# Reading the interface of a FliS minibinder

FliS is a bacterial chaperone that holds flagellin until its secretion. The site considered here is mostly helical, mixing hydrophobic patches with polar and charged side chains, and the binder has 64 residues. All structures and changes in binding are computed, with nothing measured.

Target sequence: MNPRLSDTQSRAQRAYQESRIRGADPQELLAILYEGLLQSVRDGQHALREQRWEDAQLALSKARRIVTYLSNSLREEGGEITKQLRPLYAFCFENIGRASLEQAPGLLDGVIKVVGELSGAWAAIARDGQPSPAHAPDTHSP

Starting binder: SKYEELSKKAAEGTEEGIKEFEDFIDSQLRNVVKQILKASKKNKGNKKGLLAFPFLVYGPNALQ

Predicted starting complex, target first:
């Protein structure tokens, strides 16, 4: 069971990934976008710590592009959520830029926390909106 | 704005200004996470509303 990750689990994972590609539900699309953002920030931080300046600049530029996209996509119909997301995105944008300019990976710790918790919240909504199998795994959540 | 005030104060480098800014960011983060999850509970049992909820915040074209 464990050594192979069964063929049934592999089929389920492929079907899930294909649904994400074909224009999955809005919660899943948002989770994909946040996952990409979080990975870009972590890649940039790792590269800064290893003094790989060009890799860091590429990753952090991508991260800022995603933050800008999210910020510009906010609608007033989101109400209080939109209002509170604006300062969080401003924080992320500024600290990603500063971390890159000042070669200061520590400035990304707060960005990773913000993006990670937002990612977790949107992922929780996506999970609640999908039909669950009767035997959903009981594992630790990140 | 409060963000701009606290960000500017933190940029001066005092421990007090930095902590005040971090506390503000943490507060905004916790509040928005609560609001997102609260909206999920408001739509529980209504899969259509739950699936469309991110469009309320970001618009349908943004998530294409």
């Amino acid at each position: 069971m464990n050594p192979r990750l069964s063929d049934t689990q592999s089929r389920a994972q492929r079907a899930y990934q294909e649904s994400r590609i074909r224009g999955a539900d809005p919660q899943e699309l948002l989770a994909i976008l946040y996952e990409g953002l979080l990975q870009s920030v972590r890649d940039g931080q790792h590269a800064l710590r290893e003094q790989r300046w060009e890799d860091a600049q590429l990753a952090l530029s991508k991260a800022r592009r995603i933050v800008t996209y999210l910020s510009n996509s906010l609608r007033e119909e989101g109400g209080e959520i939109t209002k509170q997301l604006r300062p969080l995105y401003a924080f992320c944008f500024e600290n990603i830029g500063r971390a890159s300019l000042e070669q200061a990976p520590g400035l990304l710790d707060g960005v990773i926390k913000v993006v990670g918790e937002l990612s977790g919240a949107w992922a929780a909504i996506a999970r609640d909106g999908q039909p669950s199998p009767a035997h959903a795994p009981d594992t630790h959540s990140p | 704005s409060k963000y701009e005030e606290l960000s500017k104060k933190a940029a001066e480098g005092t421990e007090e200004g930095i902590k005040e800014f971090e506390d503000f960011i943490d507060s905004q983060l916790r509040n928005v996470v609560k609001q997102i999850l609260k909206a999920s509970k408001k739509n529980k049992g209504n899969k259509k509303g739950l699936l469309a909820f991110p469009f309320l915040v970001y618009g349908p074209n943004a998530l294409q």

Each variant is built on the best design so far, the incumbent, and compared with it.

## 1. What do aromatics at binder positions 33, 47 and 52 do?

V33Y+K47F+A52Y is predicted to be strongly deleterious, and the binder cannot be placed reliably. Of the original residues, only helix 2's Val33 makes a firm contact, against target Glu117. Tyrosine may crowd that spot, but the edits cannot be separated.

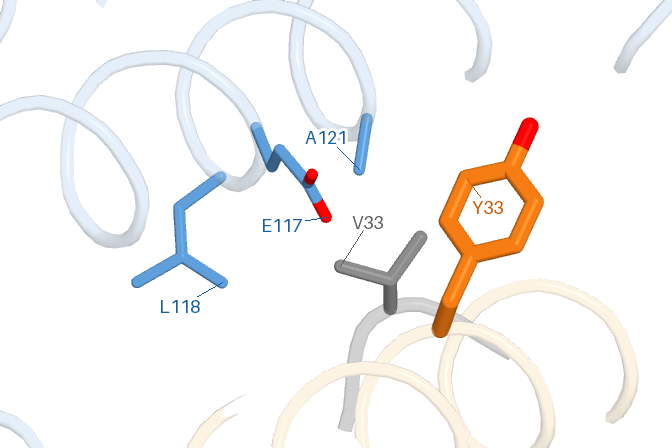
V33Y beside target Glu117, Leu118 and Ala121, with the old side chain gray, the new one orange and target residues blue. The close-ups each come from a single predicted structure, whose polar contacts are dashed; the text follows the consensus of the predictions, so the two can differ.

## 2. How does helix 2 take two aliphatic replacements?

I25L+D26I is also predicted to be strongly deleterious, leaving the pose uncertain. In the incumbent, Ile25 rests against target Phe91 and Asp26 pairs with target Lys113. Isoleucine cannot form that salt bridge, which may be part of the cost.

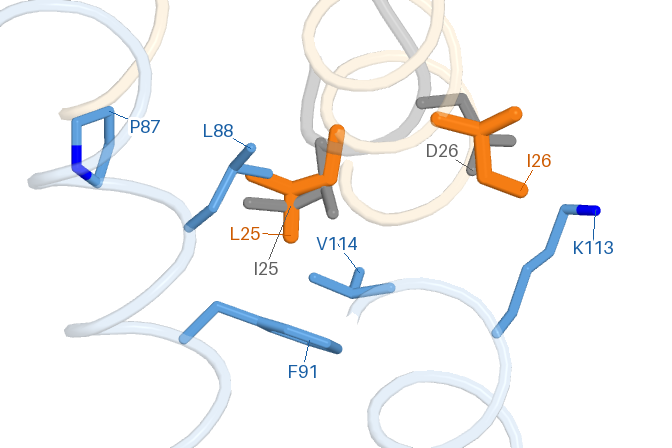
I25L+D26I near target Phe91 and Lys113.

## 3. What happens with an acid at binder position 24?

For F24E, the prediction is strongly deleterious. Helix 2's Phe24 lies against target Pro87, whereas glutamate finds no lasting partner. Binder Tyr3 also loses its hydrogen bond to the backbone of target Ala90. Proline's nonpolar ring probably offers a carboxylate little.

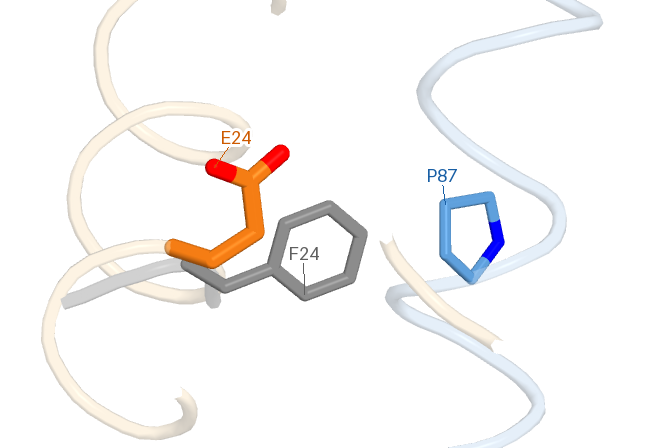
F24E beside target Pro87.

## 4. What about a smaller residue at 25 and a larger one at 57?

I25V+V57Y comes out strongly deleterious in the model. Val25 still reaches target Phe91. Helix 3's Val57, however, had touched target Ile81 and Trp122 and bonded backbone to backbone with target Arg75. Tyrosine merely grazes target Tyr69 and the binder shifts, suggesting that the ring fits poorly.

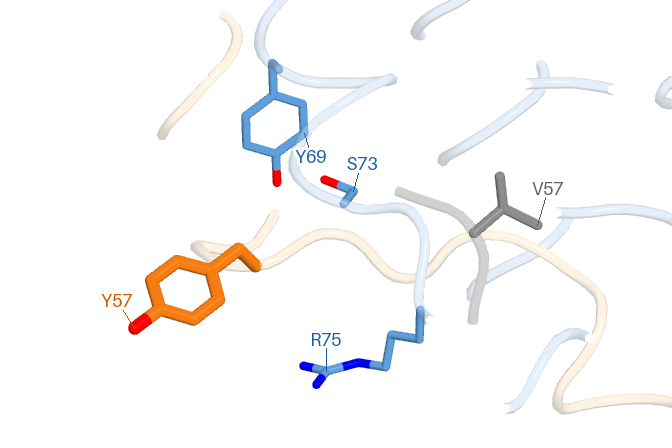
V57Y with target Tyr69, Ser73 and Arg75, the old binder overlaid on the new pose.

## 5. How do three edits along helix 2 combine?

D26A+V32L+S40H is predicted to be deleterious. Leu32 keeps valine's contacts and adds target Leu118, while His40 gains a hydrogen bond to target Asp128. Against that, Ala26 gives up the salt bridge to target Lys113 and the pose moves. These losses may outweigh the gains.

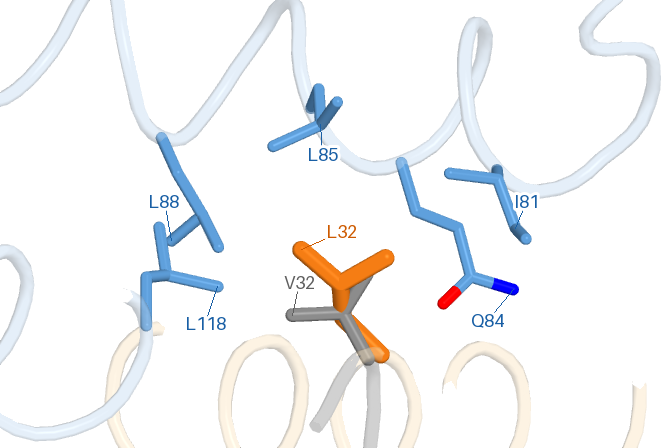
V32L among target Ile81, Gln84, Leu85, Leu88 and Leu118.

## 6. What follows from an edit in each helix?

The predicted effect of Y3I+Q35W+V57A is strongly deleterious, with no dependable placement. Binder Tyr3 had spanned target Pro87, Ala90, Phe91 and Glu94, hydrogen bonding as well, which isoleucine's side chain cannot do. Both other edits change residues touching target Ile81, so the cause is unresolved.

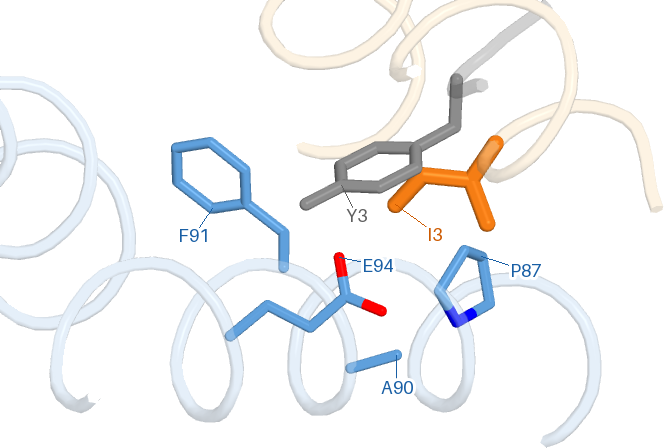
Y3I near target Pro87, Ala90, Phe91 and Glu94.

## 7. What do a new charge and an extra carbon do in helix 3?

L51R+V57I is predicted to be beneficial and becomes the incumbent. Where leucine only brushed the surface, Arg51 forms a salt bridge with target Asp25. Ile57 preserves valine's contacts and also reaches target Gly78. Either charge pairing or a snugger fit could be responsible.

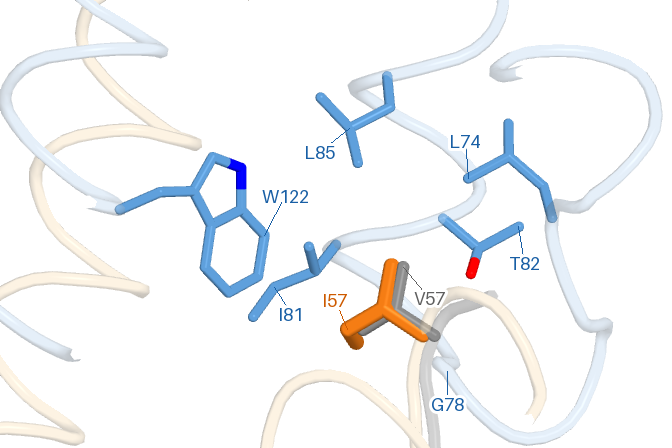
V57I among target Gly78, Ile81 and Trp122.

## 8. How does reshaping binder positions 35, 40 and 58 fare?

Q35I+S40H+Y58V is modelled as strongly deleterious. Ile35 loses glutamine's hydrogen bond to target Gln84, while His40 keeps serine's to target Asp128. Helix 3's Tyr58 had nestled among target Leu30, Leu70, Leu74 and Trp122, hydrogen bonding to target Tyr34 and Tyr89. Valine reaches only target Leu29 and Leu30, plausibly leaving that pocket underfilled.

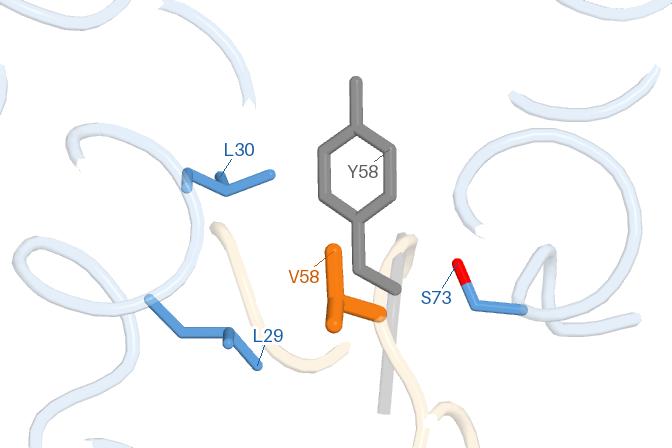
Y58V with target Leu29, Leu30 and Ser73, the old binder overlaid on the new pose.

## 9. What about lysine at 51 and leucine at 58?

R51K+Y58L is likewise expected to be strongly deleterious. Despite keeping the charge, Lys51 loses the salt bridge to target Asp25. Leu58 settles against target Leu29, Leu30 and Leu33 without tyrosine's hydrogen bonds. Both losses could matter.

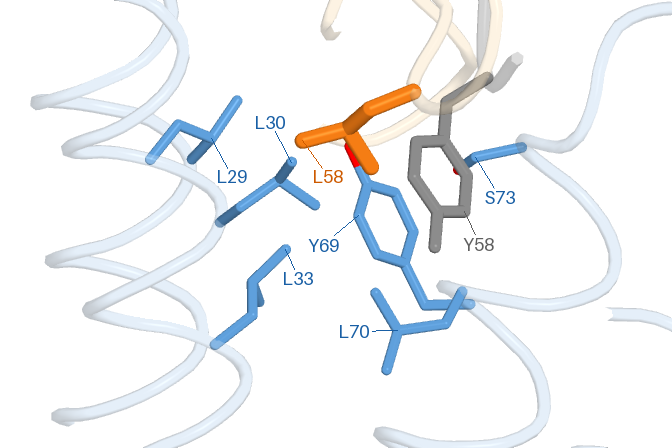
Y58L with target Leu29, Leu30 and Leu33, the old binder overlaid on the new pose.

## 10. How does leucine compare with phenylalanine at 24?

F24L alone is predicted to be strongly deleterious. Like glutamate, leucine fails to hold target Pro87, and binder Tyr3 again loses its bond to target Ala90. Hydrophobicity seems insufficient here: the ring's reach or flat face probably matters.

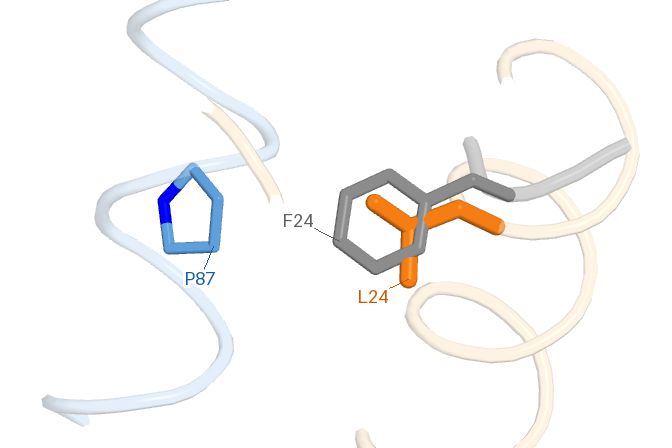
F24L beside target Pro87.

## 11. What happens with a lysine and two new aromatics?

With I36K+L50F+F53Y, the prediction is strongly deleterious and no trustworthy pose emerges. Binder Ile36 and Phe53 had both covered target Trp122 and Ile125, with Leu50 against target Asp128. Adding polar groups over that hydrophobic patch may be costly, though no edit is isolated.

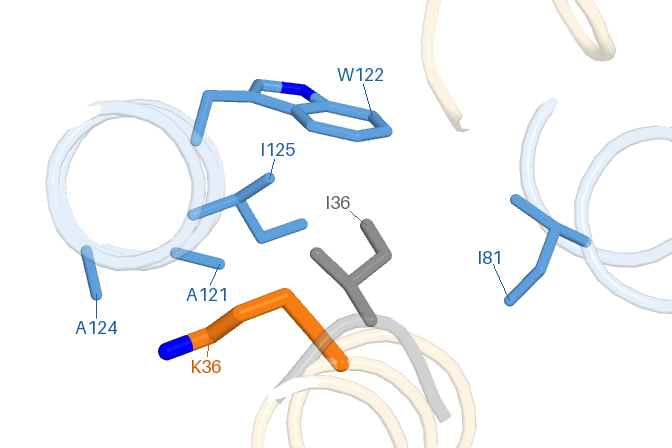
I36K near target Ala121, Trp122 and Ile125.

## 12. What do valine, arginine and threonine do together?

I25V+L50R+I57T is computed to be strongly deleterious. Val25 retains target Phe91, and Arg50 pairs with target Asp25. But the binder shifts, and Thr57 loses both target Ile81 and the backbone bond to target Arg75. A polar side chain may suit this position poorly.

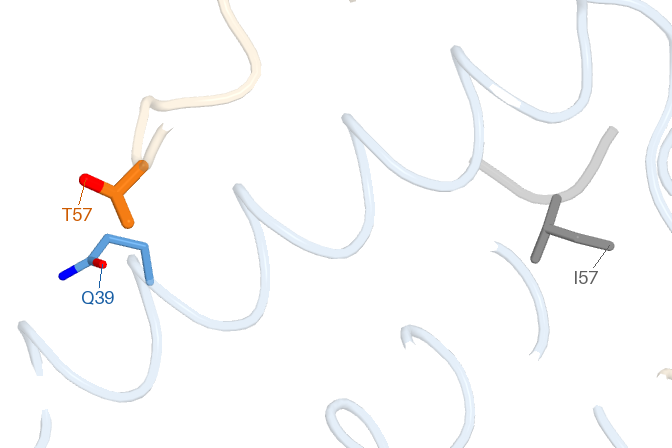
I57T with target Gln39, the old binder overlaid on the new pose.

## 13. How does arginine behave at binder position 40?

S40R is predicted to be beneficial and takes over as incumbent. Serine touched target Ile125 and hydrogen bonded to target Asp128. Arginine lies along target Ala124 and Ile125 and forms a salt bridge with that aspartate. Its length and charge apparently outweigh any repulsion from nearby target Arg127.

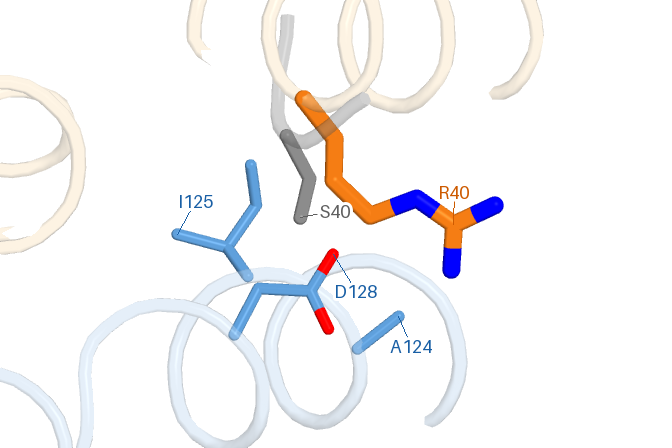
S40R with target Ala124, Ile125 and Asp128.

## 14. How does methionine compare with tyrosine at 58?

On its own, Y58M is predicted to be deleterious. Methionine touches target Leu30, Leu33 and Tyr69 but loses target Trp122 and the hydrogen bonds to target Tyr34 and Tyr89. Together with valine and leucine, this suggests that the pocket favors a ring with a polar tip.

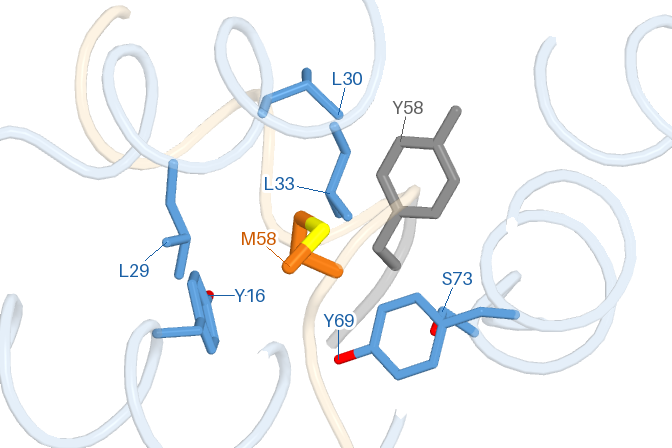
Y58M with target Leu30, Leu33 and Tyr69, the old binder overlaid on the new pose.

## 15. What comes of replacing a glutamine and two prolines?

The model finds Q28M+P54L+P60K beneficial, making it the incumbent. Met28 keeps glutamine's contacts with target Gln84, Pro87 and Leu88, using a less polar side chain. Leu54 trades target Leu30 for Pro26, and the loop's Lys60 has no stable partner. Binder Lys47 gains a salt bridge to target Asp25. Better hydrophobic burial is plausible, but no single edit can be credited.

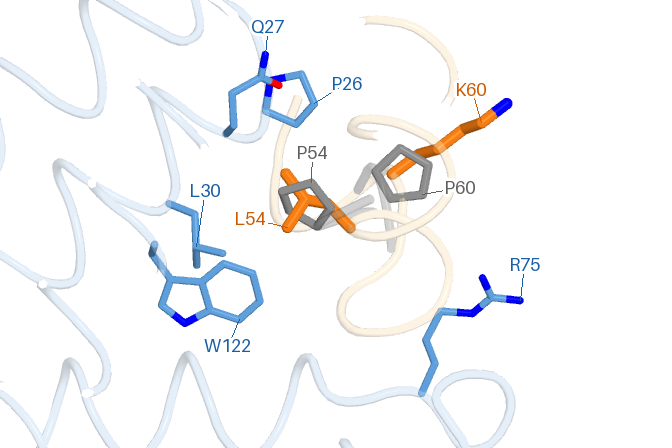
P54L+P60K with target Pro26, Gln27, Arg75 and Trp122.

## 16. How does helix 3 take three adjacent edits?

F55Y+L56I+I57H is predicted to be strongly deleterious. Tyr55 and Ile56 lose their predecessors' backbone bonds to target Arg75 and Gly78. His57 keeps its own and adds bonds to target Thr82, but binder Tyr58 loses its hydrogen bond to target Tyr34. Disturbing this stretch probably costs more than histidine adds.

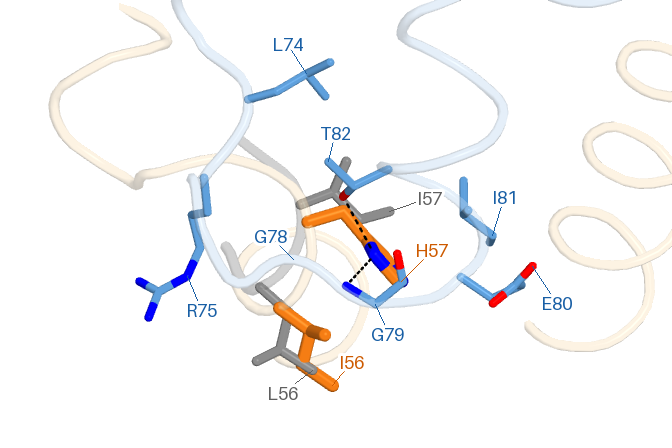
L56I+I57H near target Arg75, Gly78, Ile81 and Thr82.

## What does FliS want from a binder?

The best design is variant 15, carrying Q28M+S40R+L51R+P54L+V57I+P60K. Its interface is confidently modelled, and it is predicted to bind far better than the start.

Final binder: SKYEELSKKAAEGTEEGIKEFEDFIDSMLRNVVKQILKARKKNKGNKKGLRAFLFLIYGKNALQ

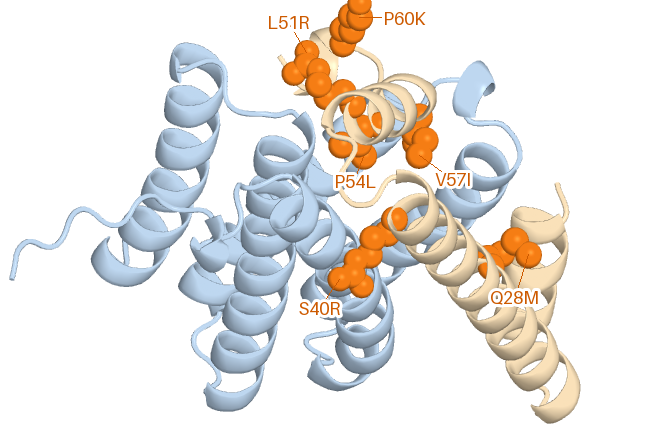
The final complex, with the target pale blue, the binder pale orange and side chains that differ from the start as orange spheres.

The single edits give the clearest advice. The predictions favor phenylalanine at binder position 24 against target Pro87, tyrosine at 58 bonding to target Tyr34 and Tyr89, and arginine at 40 pairing with target Asp128.

Combined edits more tentatively favor hydrophobic side chains at binder positions 28, 36, 53 and 54, isoleucine at 57, and positive charge near target Asp25. They also support keeping binder Tyr3, the Asp26 salt bridge to target Lys113, and backbone bonds to target Arg75 and Gly78.

The predictions argue against removing the rings at 24 and 58 and, less certainly, against bulky or polar residues at 57 or added polarity over target Trp122 and Ile125.